The target was a bacterial PaaI family thioesterase.

Target sequence: MVAMGPAELNDFLAAAFPGADLPMRVTRADDDGVELTWPYHQSQLRPGGTLSGPTLMTLADTVAYVAVVSRIGPQFLTVTSSLQIDFLRKPPAADLRATGEVLKLGRRQAVISIRIHSTADDRLVAHSTCTYALPAEPSEPAEPSAPQT

Starting minibinder, 63 residues: MTKEEKELAVRQLMALNPPYYYKSRYEMNEPLSDDVIERVVIFITKYSDGTYDYEIETELIKV

The site combined a target strand, V79 to F87, with a neighboring helix bearing P54, M57, T58 and D61. The binder's first strand paired with that strand through backbone hydrogen bonds from R25, E27 and N29, while its first helix rested against target P54 and M57. All structures and binding changes here were computed, not measured.

## Candidate 1: P18→D

With P18→D in place, predicted binding was about the same as for the starting design. This loop proline had rested against target V79, whereas aspartate only grazed target T78 and V79. The proline's contact apparently mattered little, and the starting design stayed.

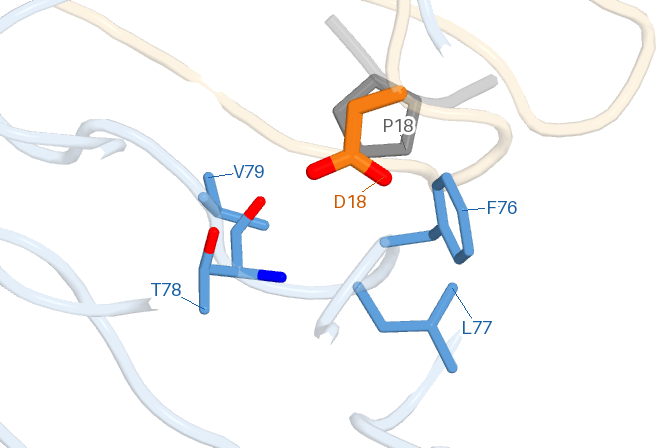
P18→D near target T78 and V79, with the old side chain gray, the new one orange and target residues blue. The close-ups each come from a single predicted structure, whose polar contacts are dashed; some don't hold up in repeat predictions, and the text doesn't count them.

## Candidate 2: Y26→V

After Y26→V, affinity was expected to increase. Tyrosine in the binder's first strand had touched target M57, T80 and L83, and valine kept M57 and L83. The binder also shifted, bringing its helix residues L8 and Q12 onto target P54 and its A9 onto target M57. Valine suits a strand, and its smaller size may have let the helix settle closer. This became the best design so far.

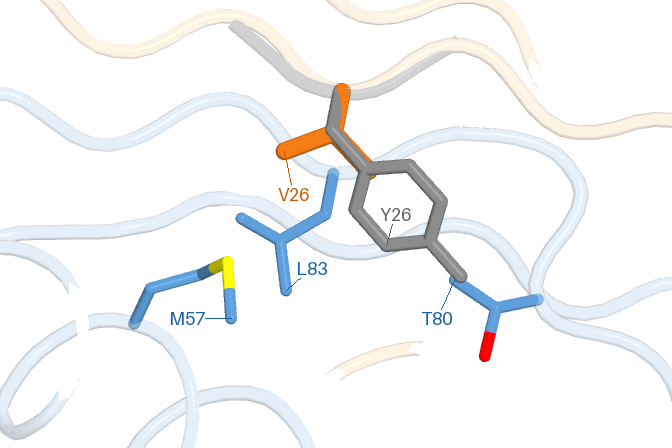
Y26→V with target M57, T80 and L83.

## Candidate 3: A15→M, P19→G and R25→K

The computed effect of A15→M, P19→G and R25→K together was favorable. Neither helix position 15 nor loop position 19 held a steady target contact before or after, and lysine at 25 kept the backbone bonds to target S81 and L83. Binder N17 gained a hydrogen bond to the backbone of target T80, perhaps because the loop rearranged. No single replacement could be credited, and all three were carried forward.

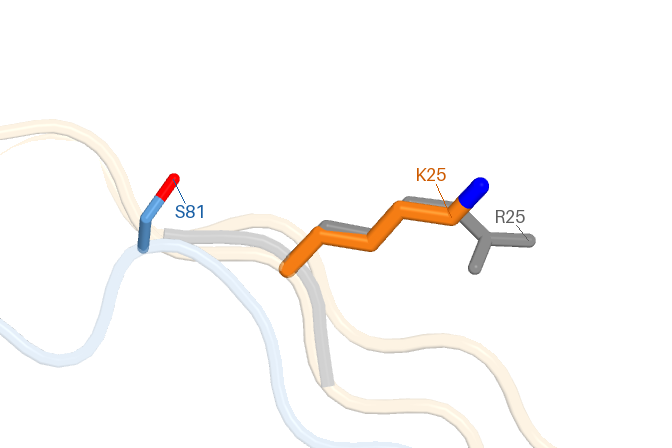
R25→K beside target S81.

## Candidate 4: F43→H

In silico, F43→H left affinity essentially unchanged. This position lay in the binder's second strand, where neither ring made lasting contact with the target. The replacement was not kept.

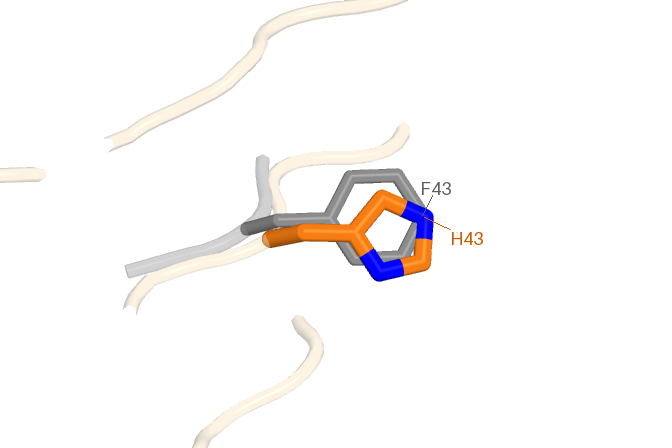
F43→H, with no target residue near enough to draw.

## Candidate 5: Y20→W

Y20→W was a predicted loss for binding. In the best design so far, this loop tyrosine had no steady target contact, and tryptophan found none either. The contacts did not explain the loss, and tyrosine stayed.

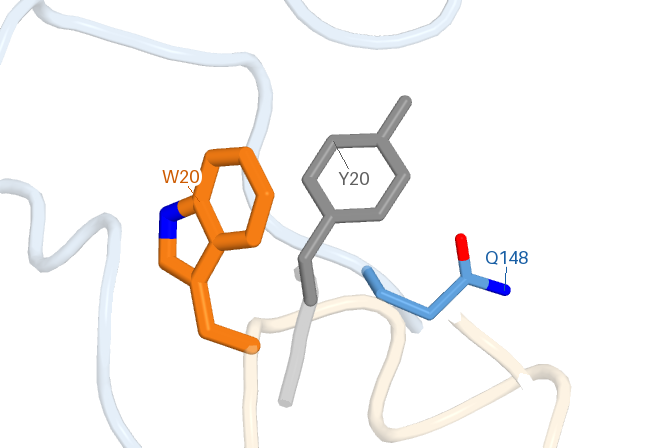
Y20→W with target Q148.

## Candidate 6: L8→G

With L8→G, modelled binding was weaker than for the best design so far. The helix leucine had leaned on target P54, which glycine had no side chain to reach. Binder M1 also lost target P54, and binder V26 lost target M57. Glycine probably cost both nonpolar contact and helix stability, so leucine was retained.

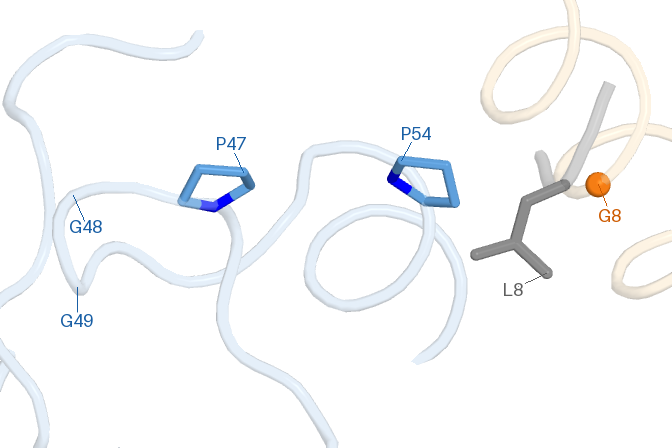
L8→G near target P47, G48, G49 and P54.

## Candidate 7: E4→G, Y22→R and E27→L

Following E4→G, Y22→R and E27→L, affinity was expected to fall sharply. Helix position 4 had no steady target contact either way. In the strand, arginine at 22 gave up tyrosine's contact with target V79, while leucine at 27 preserved the backbone pairing and the contact with target Q84. The binder shifted, separating its Q12, L16 and V26 from target P54, D61 and M57, respectively. The damage could not be assigned to one replacement, and all were dropped.

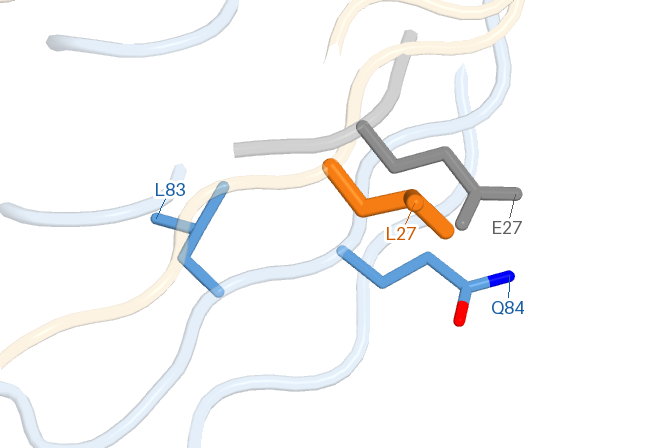
E27→L beside target L83 and Q84.

## Candidate 8: M1→L

The predicted effect of M1→L was unfavorable. The terminal methionine had lain against target P54, but leucine only brushed target R46, G53 and P54. Binder V26 also lost target L83, and binder M28 lost target M57. The branched side chain may have lacked the reach of methionine, which stayed.

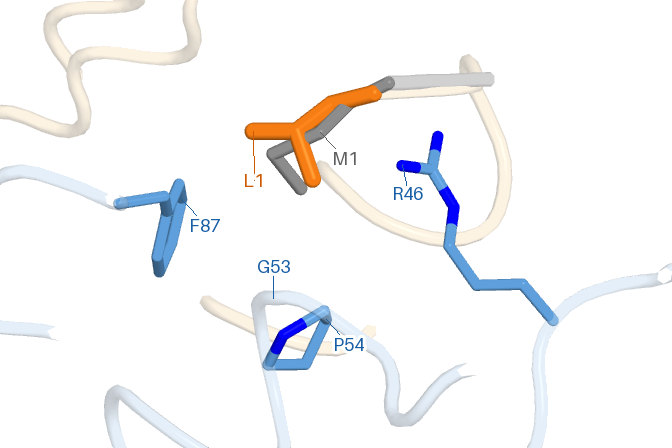
M1→L among target R46, G53, P54 and F87.

## Candidate 9: E27→Y

In silico, E27→Y lowered affinity greatly. Like glutamate, tyrosine made backbone bonds to target L83 and I85 and touched target Q84. Elsewhere, binder Y20 gained target L77 while binder V26 lost target M57. These modest changes did not account for so large a drop, although both candidates that put a more hydrophobic residue at 27 fared badly. Glutamate was kept.

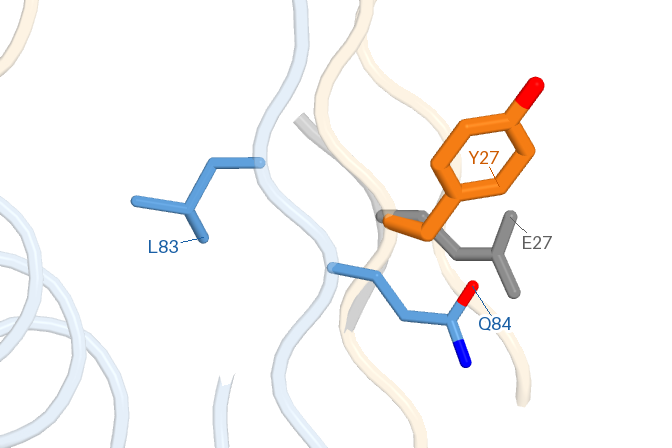
E27→Y beside target L83 and Q84.

## Candidate 10: E4→I, K23→R and M28→R

Together, E4→I, K23→R and M28→R were a large predicted loss for binding. Beforehand, binder E4 had no steady target contact, K23 skimmed target V79 to S81, and M28 nestled against target M57, I85 and F87. The new complex could not be modelled reliably, so its contacts were unknown. Putting a charge into that hydrophobic patch was a plausible cause, but M28→R was never tried alone. None was kept.

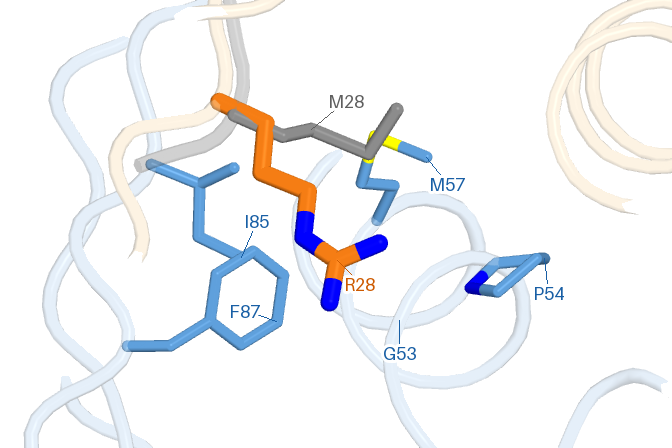
M28→R with target M57, I85 and F87.

## Candidate 11: Y22→V

With Y22→V in place, predicted binding was weaker. Valine failed to keep this strand position's contact with target V79. Binder L16 also came away from target D61, and binder N17 lost its bond to the backbone of target T80. Since arginine had lost the same V79 contact, the broad aromatic ring seemed useful here. Tyrosine stayed.

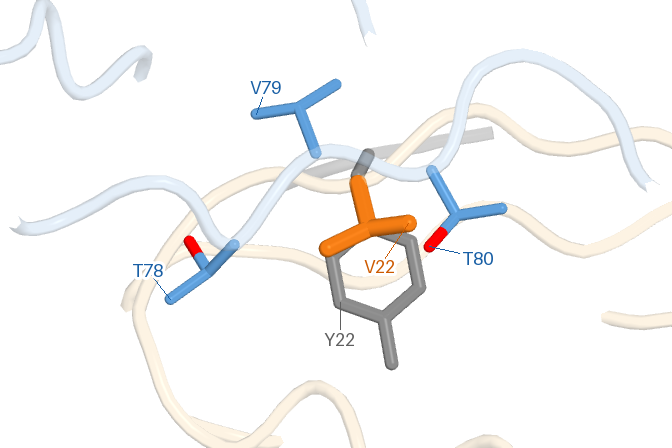
Y22→V near target T78, V79 and T80.

## Candidate 12: Q12→N

After Q12→N, affinity was expected to rise. The helix glutamine had touched target P54 and hydrogen-bonded to target T58, and asparagine kept only the hydrogen bond. The shorter amide may have made that bond with less crowding or less loss of flexibility. This became the best design so far.

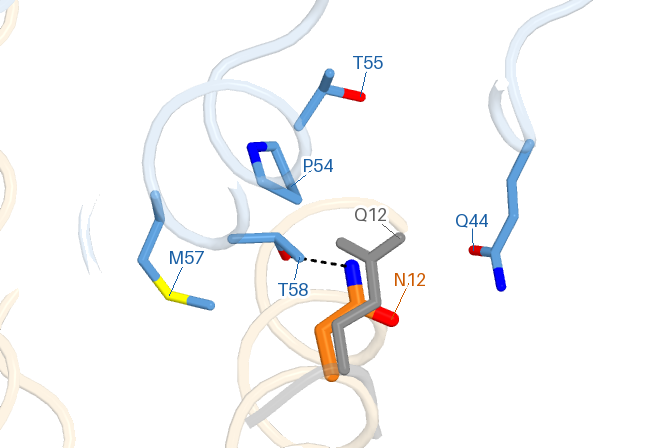
Q12→N with target P54, M57 and T58.

## Candidate 13: L13→F

The computed effect of L13→F was negligible. Both side chains reached from the helix to target T80. Binder N17 gained a hydrogen bond to target D61, and binder Y20 and S24 picked up target L77 and S81, respectively. The added contacts brought no evident benefit, and leucine stayed.

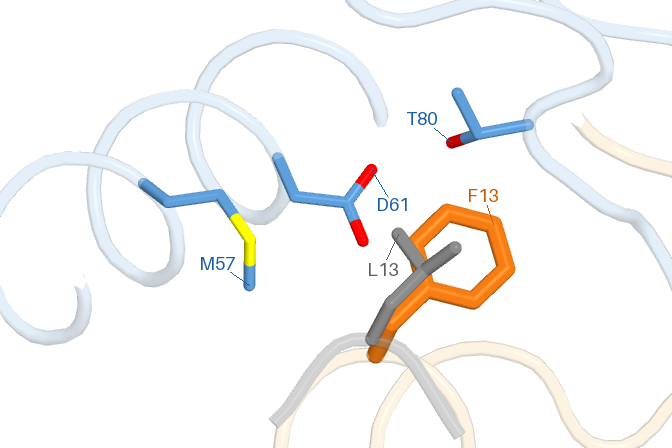
L13→F with target M57, D61 and T80.

## Candidate 14: N12→F, K25→R and N29→K

In silico, combining N12→F, K25→R and N29→K lowered affinity. Phenylalanine at 12 exchanged the hydrogen bond to target T58 for packing against target P54 and T58. Both strand positions kept their backbone bonds, but lysine at 29 formed a salt bridge with target D86 in place of asparagine's hydrogen bond and packing. Binder L13 moved from target T80 to M57. Losing either asparagine's hydrogen bond could have mattered, and the set was discarded.

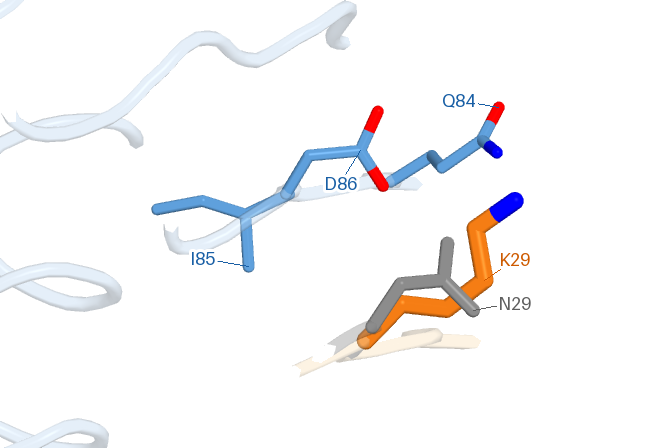
N29→K beside target Q84, I85 and D86.

## Candidate 15: L13→I

L13→I was a predicted gain for binding. Leucine had touched target T80, whereas isoleucine lay against target M57. Branching nearer the backbone may have given this helix residue a better fit to the nonpolar methionine. The replacement was carried forward.

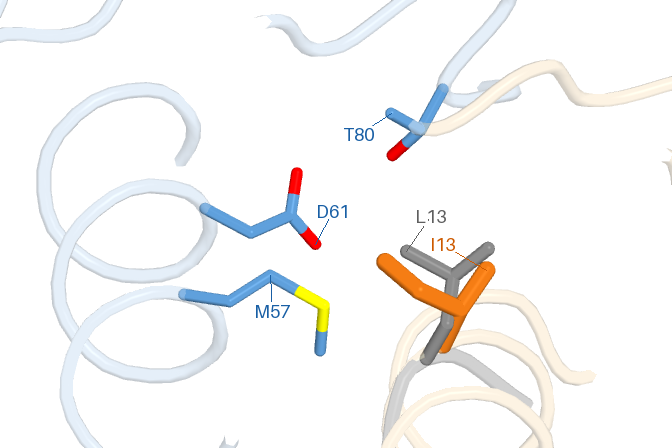
L13→I with target M57, D61 and T80.

## Candidate 16: K25→R

With K25→R alone, modelled binding was about level with the best design so far. Both residues bonded to target S81 and L83 through the backbone, which either could supply. This suggested that the other replacements had driven the outcomes of candidates 3 and 14, although the backgrounds differed. Lysine stayed.

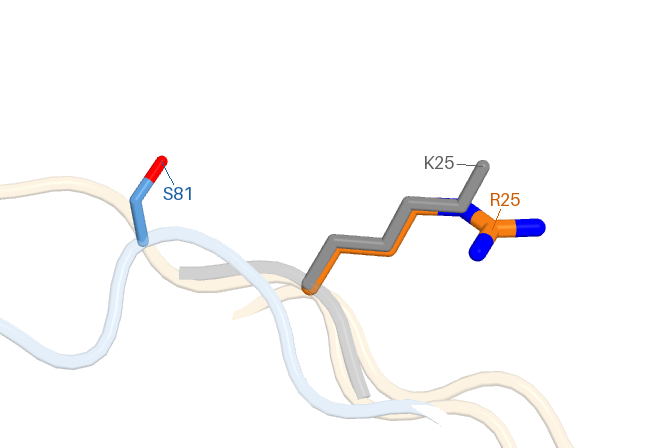
K25→R beside target S81.

## Candidate 17: E30→K

After E30→K, affinity was expected to stay put. Lysine kept this strand position's contact with target F87 while bringing a positive charge near target R46. Any repulsion appeared minor, perhaps because both side chains were flexible. Glutamate was retained.

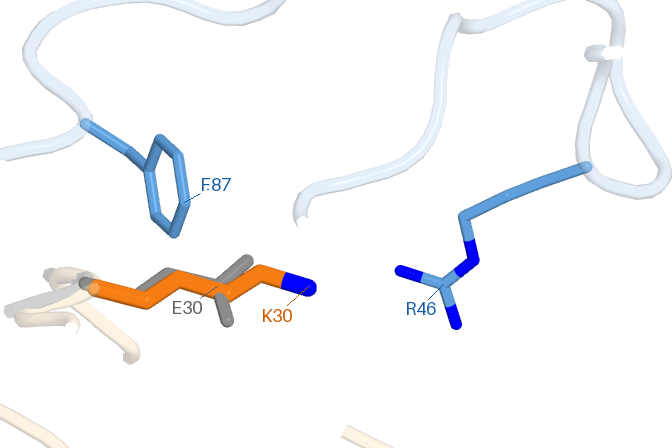
E30→K with target R46 and F87.

## Candidate 18: V26→Y

The predicted effect of V26→Y was unfavorable. Valine by now touched only target M57, while tyrosine added target D61, T80 and L83, including a hydrogen bond to D61. Binder M15 gained target L22, and binder N17 traded packing against target T80 for a hydrogen bond to target D61. As in candidate 2, the larger residue touched more yet fared worse, possibly through crowding. Valine stayed.

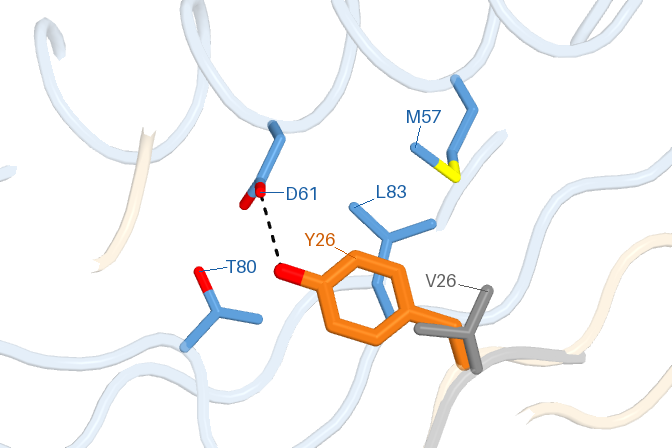
V26→Y among target M57, D61, T80 and L83.

## The final design and what the target favored

Candidate 15 was the best overall, with far better predicted binding than the start and a confidently modelled interface. It carried Q12→N, L13→I, A15→M, P19→G, R25→K and Y26→V.

Final sequence: MTKEEKELAVRNIMMLNPGYYYKSKVEMNEPLSDDVIERVVIFITKYSDGTYDYEIETELIKV

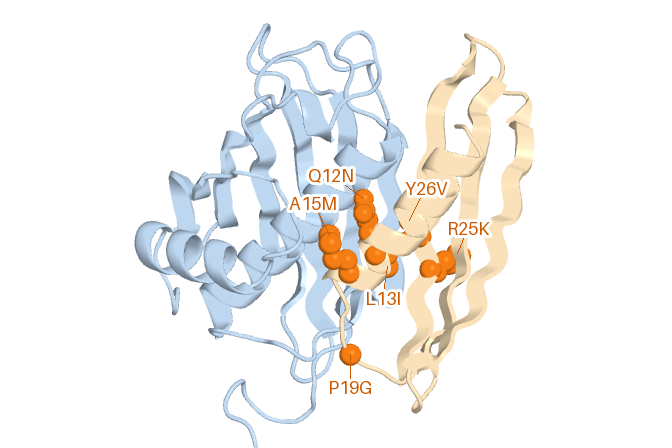
The final complex, with the target pale blue, the binder pale orange and side chains that differ from the start as orange spheres.

The predictions favored a binder strand paired through positions 25, 27 and 29 with target S81 to F87. Along it, they favored an aromatic residue at 22 against target V79, a compact valine at 26 against target M57, and glutamate at 27. Binder M28 covered the hydrophobic patch of target M57, I85 and F87, and binder N29 bonded to target D86.

Outside that strand, the favored design placed M1 and L8 toward target P54, a short amide at 12 on target T58 and isoleucine at 13 on target M57, with its N17 bonded to target T80.

The predictions argued against tyrosine at 26 or 27, glycine at 8, valine at 22, leucine at 1, tryptophan at 20 and, less certainly, a charge at 28. Binder positions 18, 25, 30 and 43 tolerated the replacements tried, and extra contacts alone were no reliable sign of better predicted binding.